The target is a type II CAAX prenyl endopeptidase of the Rce1 family, from Paracoccaceae.

Target sequence: MGWYLARGLGTVLLVPLVEELFFRDYLEGKLRLGQGRAWAVAAALVSASAFAALHDRWAEALVAGLVFSWVCRRRGRIGDAVLAHAVANAVVYGVAVTTGNLQII

Starting minibinder: PQEEELKRKQEKQQEILLFPFLTYAGDFQKDIDDGVDLSDDEIDYRATVSGIMLFAYLWEVAAAPL

Computed backbone of the complex, before any changes:
Amino acid sequence: MGWYLARGLGTVLLVPLVEELFFRDYLEGKLRLGQGRAWAVAAALVSASAFAALHDRWAEALVAGLVFSWVCRRRGRIGDAVLAHAVANAVVYGVAVTTGNLQII
Amino acid sequence: PQEEELKRKQEKQQEILLFPFLTYAGDFQKDIDDGVDLSDDEIDYRATVSGIMLFAYLWEVAAAPL
Repeated sequence: MGWYLARGLGTVLLVPLVEELFFRDYLEGKLRLGQGRAWAVAAALVSASAFAALHDRWAEALVAGLVFSWVCRRRGRIGDAVLAHAVANAVVYGVAVTTGNLQII
Repeated sequence: PQEEELKRKQEKQQEILLFPFLTYAGDFQKDIDDGVDLSDDEIDYRATVSGIMLFAYLWEVAAAPL
């Protein structure tokens, strides 16, 4: 029981925090080579692609990464992206547990 | 088959956490070594983020089943 809770907390809270800090805050910042919307969109696409490449379910990860980047860029708040990611992971984890489909986590 | 997939997912998760830490902390260390004039707020932020990434990695390692 205890390590399942610990693992769930890591997957829902710690992992989204690290992933958004790295991909949205750090990597998109490094990739933005110029000013303007075109550079912002290009950085988001490359960052979301790198994020997707690290996941077995790359298509879902790509879509999620683009959504999280949009959420982050709307207000310039990394916390918005972290929250969205954590909620998404919580939903996926809850669905996996309640349906018995543990492959999605 | 399920046990093997779980091991692979755990190893991948650890890599996903370790790589960001090493990259982020390394870039922070490089700026310090190069003598970049970082504000106190920037130093605090980058140190905090590095610590968060390290903690997340250690948490995932410690939570791995035996």

All structures and outcomes here are computed predictions, not measurements.

## Trial 1: Leu6Val

With Leu6Val included, the binder is predicted to track the starting design closely. Its Leu6 only grazes target Arg7, while valine rests against target Leu102. One minor contact seems to replace another, and leucine stays.

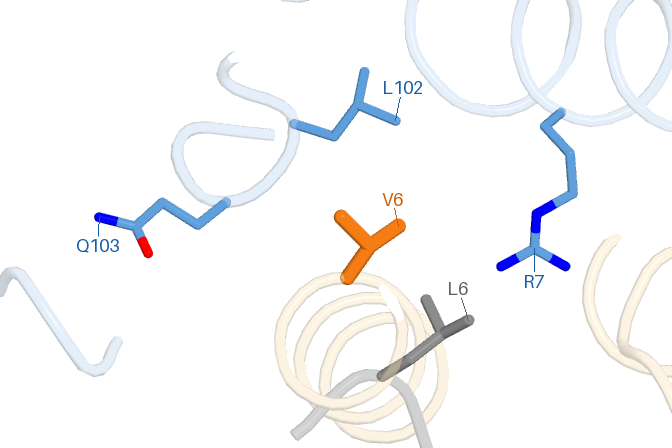
Leu6Val, with the old side chain gray, the new one orange, and target Arg7, Leu102 and Gln103 blue. Here and below, any dashes link polar atoms that lie close in one sampled model; the text follows the consensus of the predictions, so the two can differ.

## Trial 2: Pro1Asp, Ala63Val

Should Pro1Asp and Ala63Val be made, predicted recognition of the target hardly changes. Binder position 1 has no lasting contact either way, and Val63 firms up a faint touch on target Ala6. Neither swap is kept.

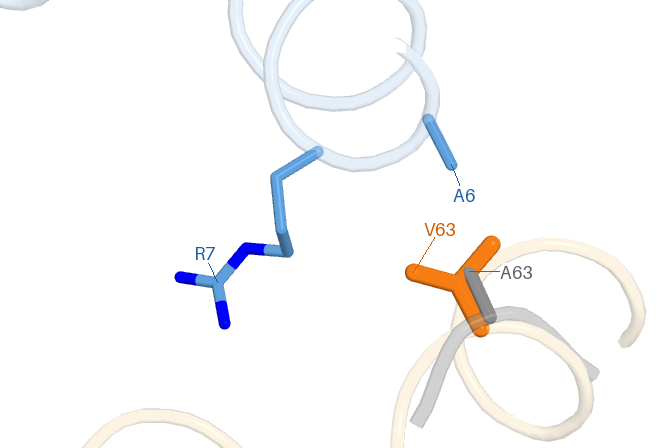
Ala63Val beside target Ala6 and Arg7.

## Trial 3: Pro20Gln

The Pro20Gln variant is predicted to bind more tightly and becomes the best design so far. Proline lies against target Val18 and Phe22, whereas glutamine keeps only Phe22. Elsewhere, binder Gln10 reaches target Arg7 and binder Leu17 leaves target Val15. These contacts hardly explain the gain; removing a proline may let the first helix form more regularly.

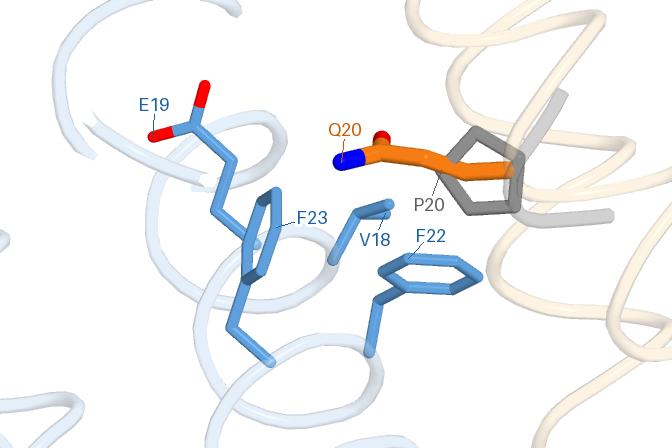
Pro20Gln with target Val18, Glu19, Phe22 and Phe23.

## Trial 4: Gln10Glu, Ile16Gln, Glu60Met

Tighter binding is computed for Gln10Glu, Ile16Gln and Glu60Met, and all three carry forward. Binder Glu10 adds a salt bridge to target Arg7. Gln16 keeps isoleucine's contact with target Leu54 and hydrogen-bonds to its backbone. Met60 settles onto target Gly10, which glutamate only brushed. Each looks helpful, but their contributions cannot be separated.

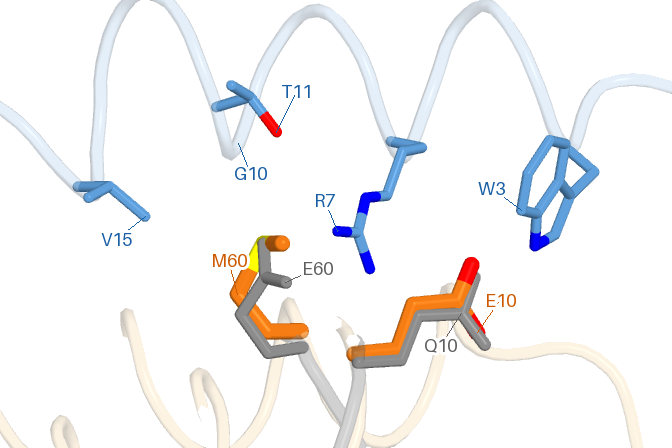
Glu60Met and Gln10Glu with target Trp3, Arg7, Gly10, Thr11 and Val15.

## Trial 5: Phe28Leu, Pro65Asn

As long as Phe28Leu and Pro65Asn are included, the binder is expected to outbind the best design so far, so both are kept. Neither new residue holds the target, and proline's contact with target Trp3 disappears. However, the backbones of binder Ala63 and Ala64 now hydrogen-bond to target Arg7, perhaps because the second helix's end rearranges. Binder Met60 also gains target Val15, while binder Ile52 loses target Leu21.

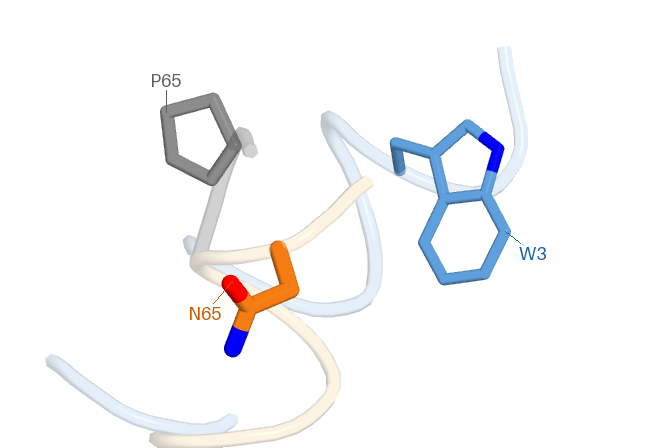
Pro65Asn near target Trp3.

## Trial 6: Leu17Trp, Ala63Phe, Leu66Gln

Should Leu17Trp, Ala63Phe and Leu66Gln be made, modelled recognition deteriorates sharply, and the set is dropped. Tryptophan spans target Leu14, Val15 and Val18, where leucine met only Val18. Binder Phe63 and Gln66 lean on target Trp3, but position 63 loses target Ala6 and Arg7, and binder Lys12 loses its salt bridge to target Asp56. The added bulk may displace polar anchors.

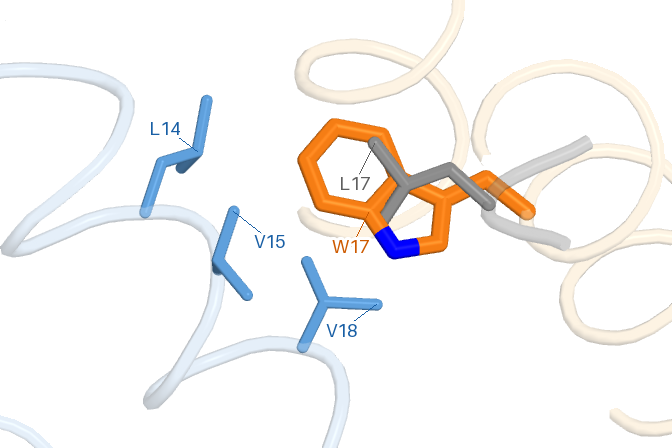
Leu17Trp against target Leu14, Val15 and Val18.

## Trial 7: Gln13Arg, Met60Val

The variant with Gln13Arg and Met60Val is predicted to bind less tightly than the best design so far. Binder Arg13 retains target Val15 and adds a hydrogen bond to target Thr11. The shorter Val60 loses target Gly10 and scarcely reaches Val15, and binder Glu10 loses its salt bridge. Those losses may outweigh the new bond.

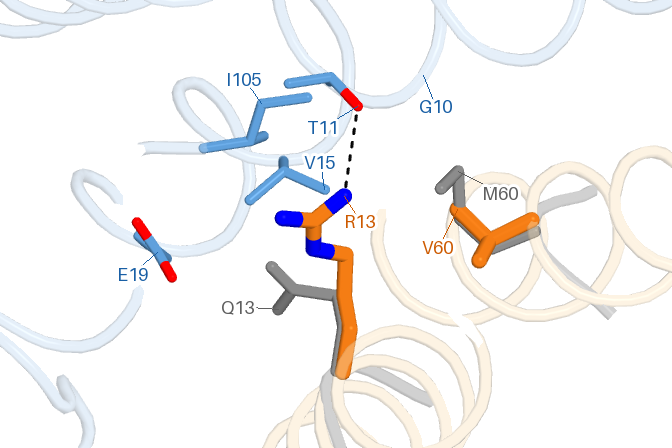
Gln13Arg and Met60Val near target Gly10, Thr11 and Val15.

## Trial 8: Leu6Glu

For Leu6Glu, computed binding is weaker. Both side chains merely skim target Leu102, but binder Gln2 loses its hydrogen bond to the target's Gly100 backbone, and binder Ala63 and Ala64 lose theirs to target Arg7. Since valine was tolerated earlier, a charge here may disturb how the binder sits.

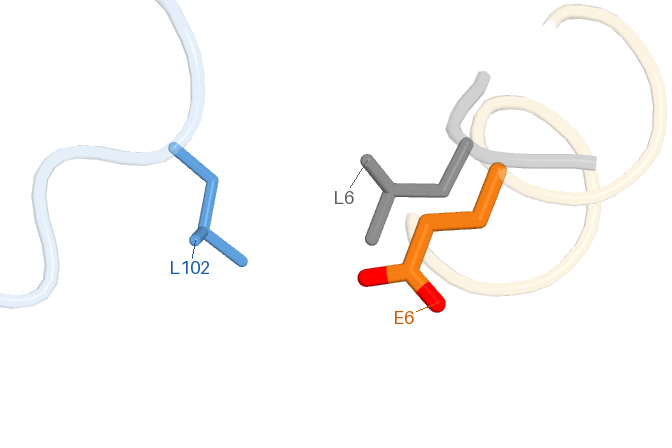
Leu6Glu beside target Leu102.

## Trial 9: Gln16Asn, Leu17Trp

With Gln16Asn and Leu17Trp included, predicted binding falls far below that of the best design so far. Asparagine, one carbon shorter, still touches target Leu54 but misses its backbone hydrogen bond, as does binder Lys12. Tryptophan again covers target Leu14, Val15 and Val18, possibly crowding binder Gln13 and Met60, which both lose Val15.

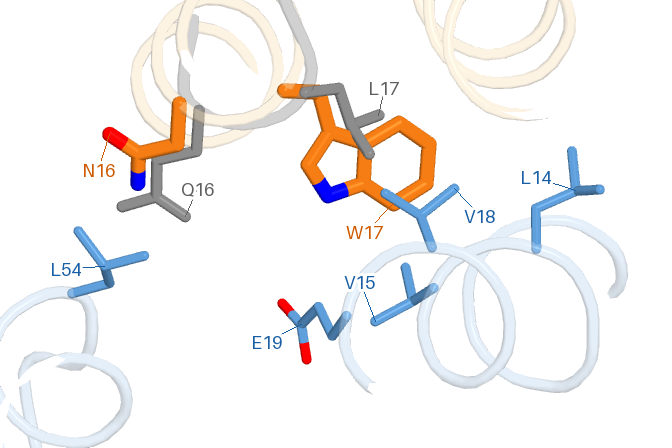
Leu17Trp and Gln16Asn with target Leu14, Val15, Val18 and Leu54.

## Trial 10: Arg8Glu, Lys9Glu, Tyr24Lys

If Arg8Glu, Lys9Glu and Tyr24Lys are made, recognition is expected to suffer greatly. Binder position 8 loses its salt bridge to target Asp56. Position 9 gives up a hydrogen bond to the target's Gln103 backbone and brings negative charge near Asp56. Lys24 still meets target Tyr26, as tyrosine did, so the charge reversals are the likelier cause.

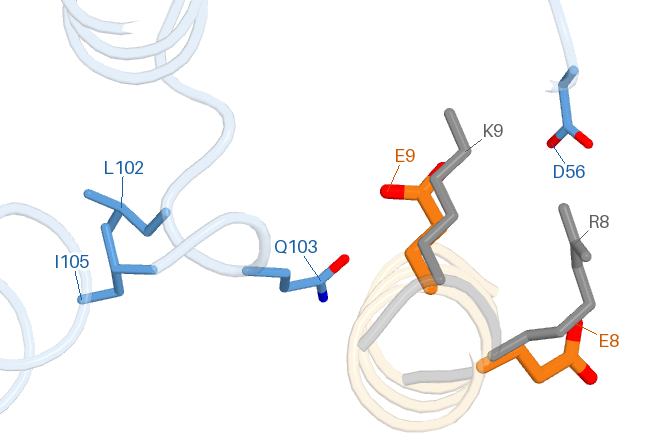
Lys9Glu and Arg8Glu near target Asp56 and Gln103.

## Trial 11: Arg8Thr, Lys9Ala, Leu66Phe

The variant carrying Arg8Thr, Lys9Ala and Leu66Phe is modelled as binding far less tightly. Binder Phe66 rests on target Trp3, which leucine only grazed, but Thr8 and Ala9 let go of target Asp56 and Gln103. No negative charge is added, which suggests that losing these polar links is costly in itself.

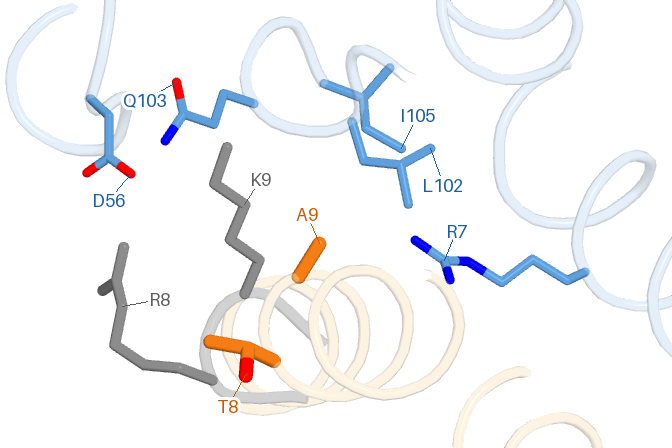
Lys9Ala and Arg8Thr near target Arg7, Asp56 and Gln103.

## Trial 12: Lys12Gln, Asp27Tyr, Trp59Ile

Much weaker binding is computed for Lys12Gln, Asp27Tyr and Trp59Ile. Binder Gln12 keeps the bond to target Leu54 but cannot form lysine's salt bridge to Asp56. Tyr27 forfeits aspartate's hydrogen bond to target Tyr26 and salt bridge to target Lys30. Ile59 retains target Leu14 but loses target Ala6 and Leu9, and lacks the ring NH for bonding to Ala6's backbone. Any of these could matter.

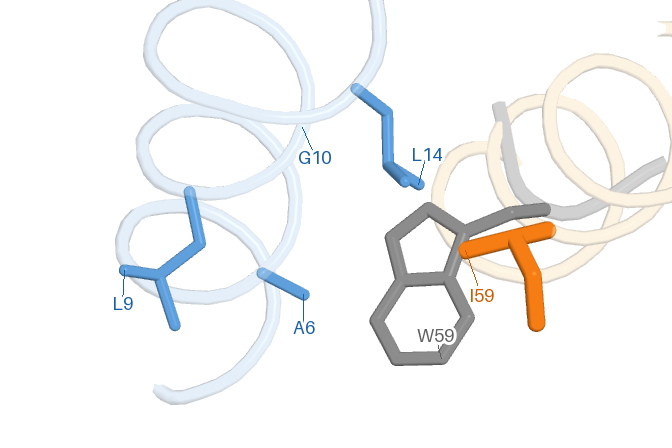
Trp59Ile with target Ala6, Leu9, Gly10 and Leu14.

## Trial 13: Arg8Lys, Glu10Gln

With Arg8Lys and Glu10Gln in place, the binder is predicted to trail the best design so far by a wide margin. Both swaps look conservative, yet each removes a salt bridge. Lys8 keeps its charge without holding target Asp56, perhaps for want of arginine's reach. Neutral Gln10 simply lies against target Trp3 and Arg7.

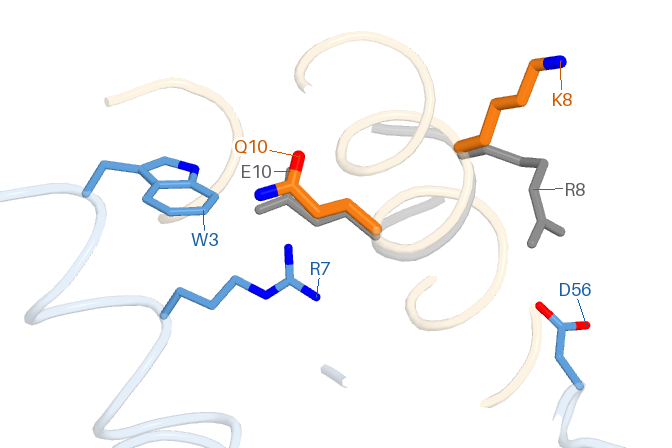
Glu10Gln and Arg8Lys with target Trp3, Arg7 and Asp56.

## Trial 14: Gln20Met, Leu66Phe

Should Gln20Met and Leu66Phe be made, predicted recognition deteriorates. Methionine adds target Val18 and Glu19 to glutamine's Phe22 contact, and binder Phe66 engages target Trp3 through packing and a backbone hydrogen bond. Meanwhile, binder Trp59 loses target Leu9 and binder Met60 loses target Val15, so the gains may come at the second helix's expense.

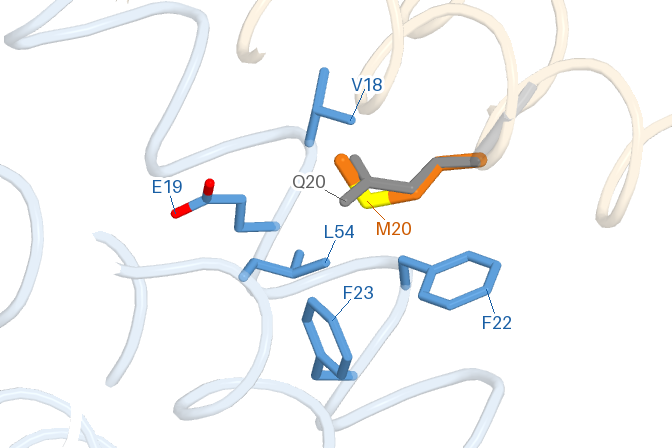
Gln20Met among target Val18, Glu19, Phe22, Phe23 and Leu54.

## Trial 15: Leu66Ala

The Leu66Ala variant is expected to bind about as tightly as the best design so far. Leucine brushes target Trp3 and Arg7, while alanine sits against Trp3. The terminal side chain appears to contribute little, and leucine remains.

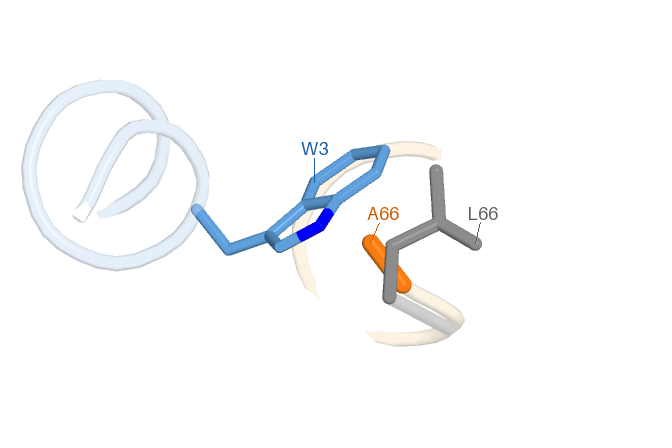
Leu66Ala beside target Trp3.

## Trial 16: Arg8Gln, Leu17His, Leu66Ile

For Arg8Gln, Leu17His and Leu66Ile, computed binding weakens. Binder position 17 trades target Val18 for Val15 and a hydrogen bond to Glu19, while Ile66 stays peripheral. Binder Gln8 cannot keep the salt bridge to target Asp56, and binder Lys12 loses its bond to target Leu54, losses that histidine apparently does not offset.

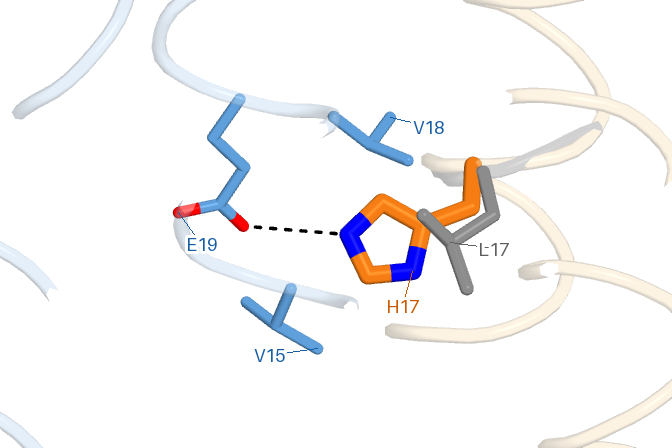
Leu17His with target Val15, Val18 and Glu19.

## Trial 17: Ala63Leu, Leu66Ala

As long as Ala63Leu and Leu66Ala are included, the binder is predicted to underperform the best design so far. Binder Leu63 still contacts target Ala6 and Arg7, but its backbone hydrogen bond moves from Arg7 to target Trp3. Binder Ala66 makes no lasting contact. Since Leu66Ala alone is neutral, the larger residue at 63 is the probable cause.

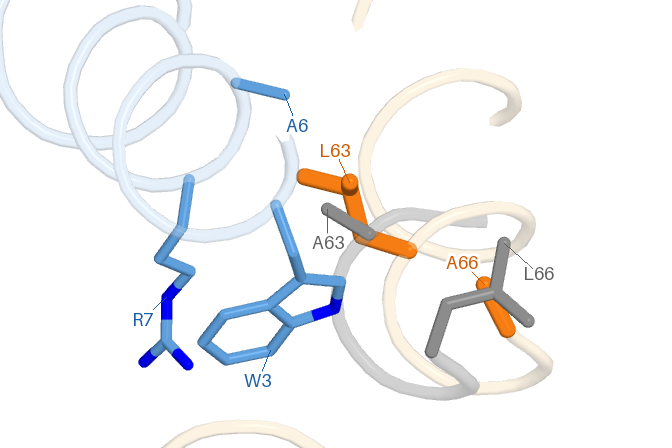
Ala63Leu and Leu66Ala with target Trp3, Ala6 and Arg7.

## Trial 18: Gln16His, Ile52Met, Ala63Ser

If Gln16His, Ile52Met and Ala63Ser are made, modelled recognition declines steeply. Binder His16 stays against target Leu54, but both it and binder Lys12 lack the earlier bonds to that backbone. Met52 loosens isoleucine's contact with target Leu17, and Ser63 shifts its backbone bond from target Arg7 to Trp3. No single swap can be blamed.

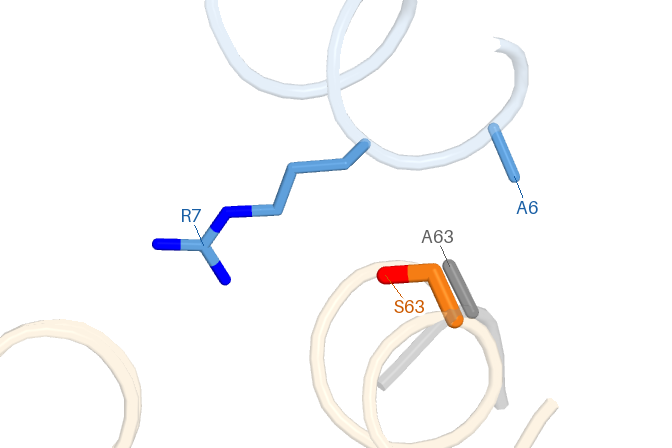
Ala63Ser beside target Ala6 and Arg7.

## The final design

The best design overall comes from trial 5 and carries Gln10Glu, Ile16Gln, Pro20Gln, Phe28Leu, Glu60Met and Pro65Asn. It is predicted to bind far better than the start, with a confidently modelled interface.

Final sequence: PQEEELKRKEEKQQEQLLFQFLTYAGDLQKDIDDGVDLSDDEIDYRATVSGIMLFAYLWMVAAANL

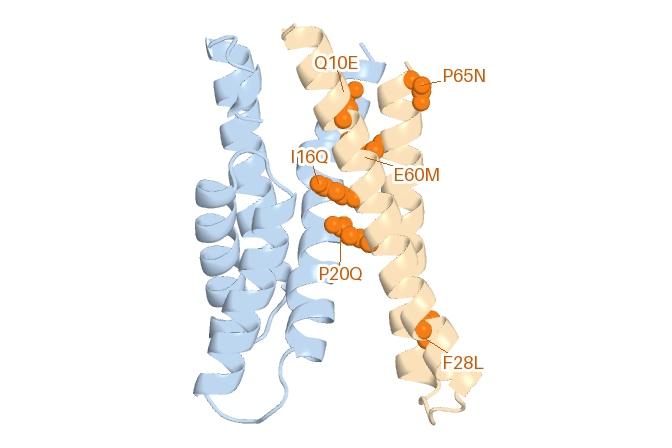
The final complex, with the target pale blue, the binder pale orange and the changed side chains as orange spheres.

## What this target wants

Along the binder's first helix, the predictions favor specific polar partners: Arg8 and Lys12 for target Asp56, Glu10 for target Arg7, and Asp27 for target Tyr26 and Lys30. Long hydrogen-bond donors suit the target's exposed backbone, with binder Lys9 reaching target Gln103, and binder Lys12 and Gln16 reaching target Leu54. At binder position 20, glutamine is preferred to proline.

The target's nonpolar stretch from Leu14 to Phe22 is covered by hydrophobic binder residues: Leu17, Val49, Ile52, Met53, Phe55, Trp59 and Met60, though positions 49, 53 and 55 go untested. A small alanine at binder position 63 appears to preserve the backbone bond to target Arg7.

The predictions disfavor glutamate at binder position 6, as well as designs that replace Arg8, put tryptophan at 17, exchange Gln16 for asparagine or histidine, shrink 59 or 60, or place leucine, phenylalanine or serine at 63. Most of that evidence comes from combined swaps, but added contact repeatedly fails to make up for lost salt bridges and backbone hydrogen bonds.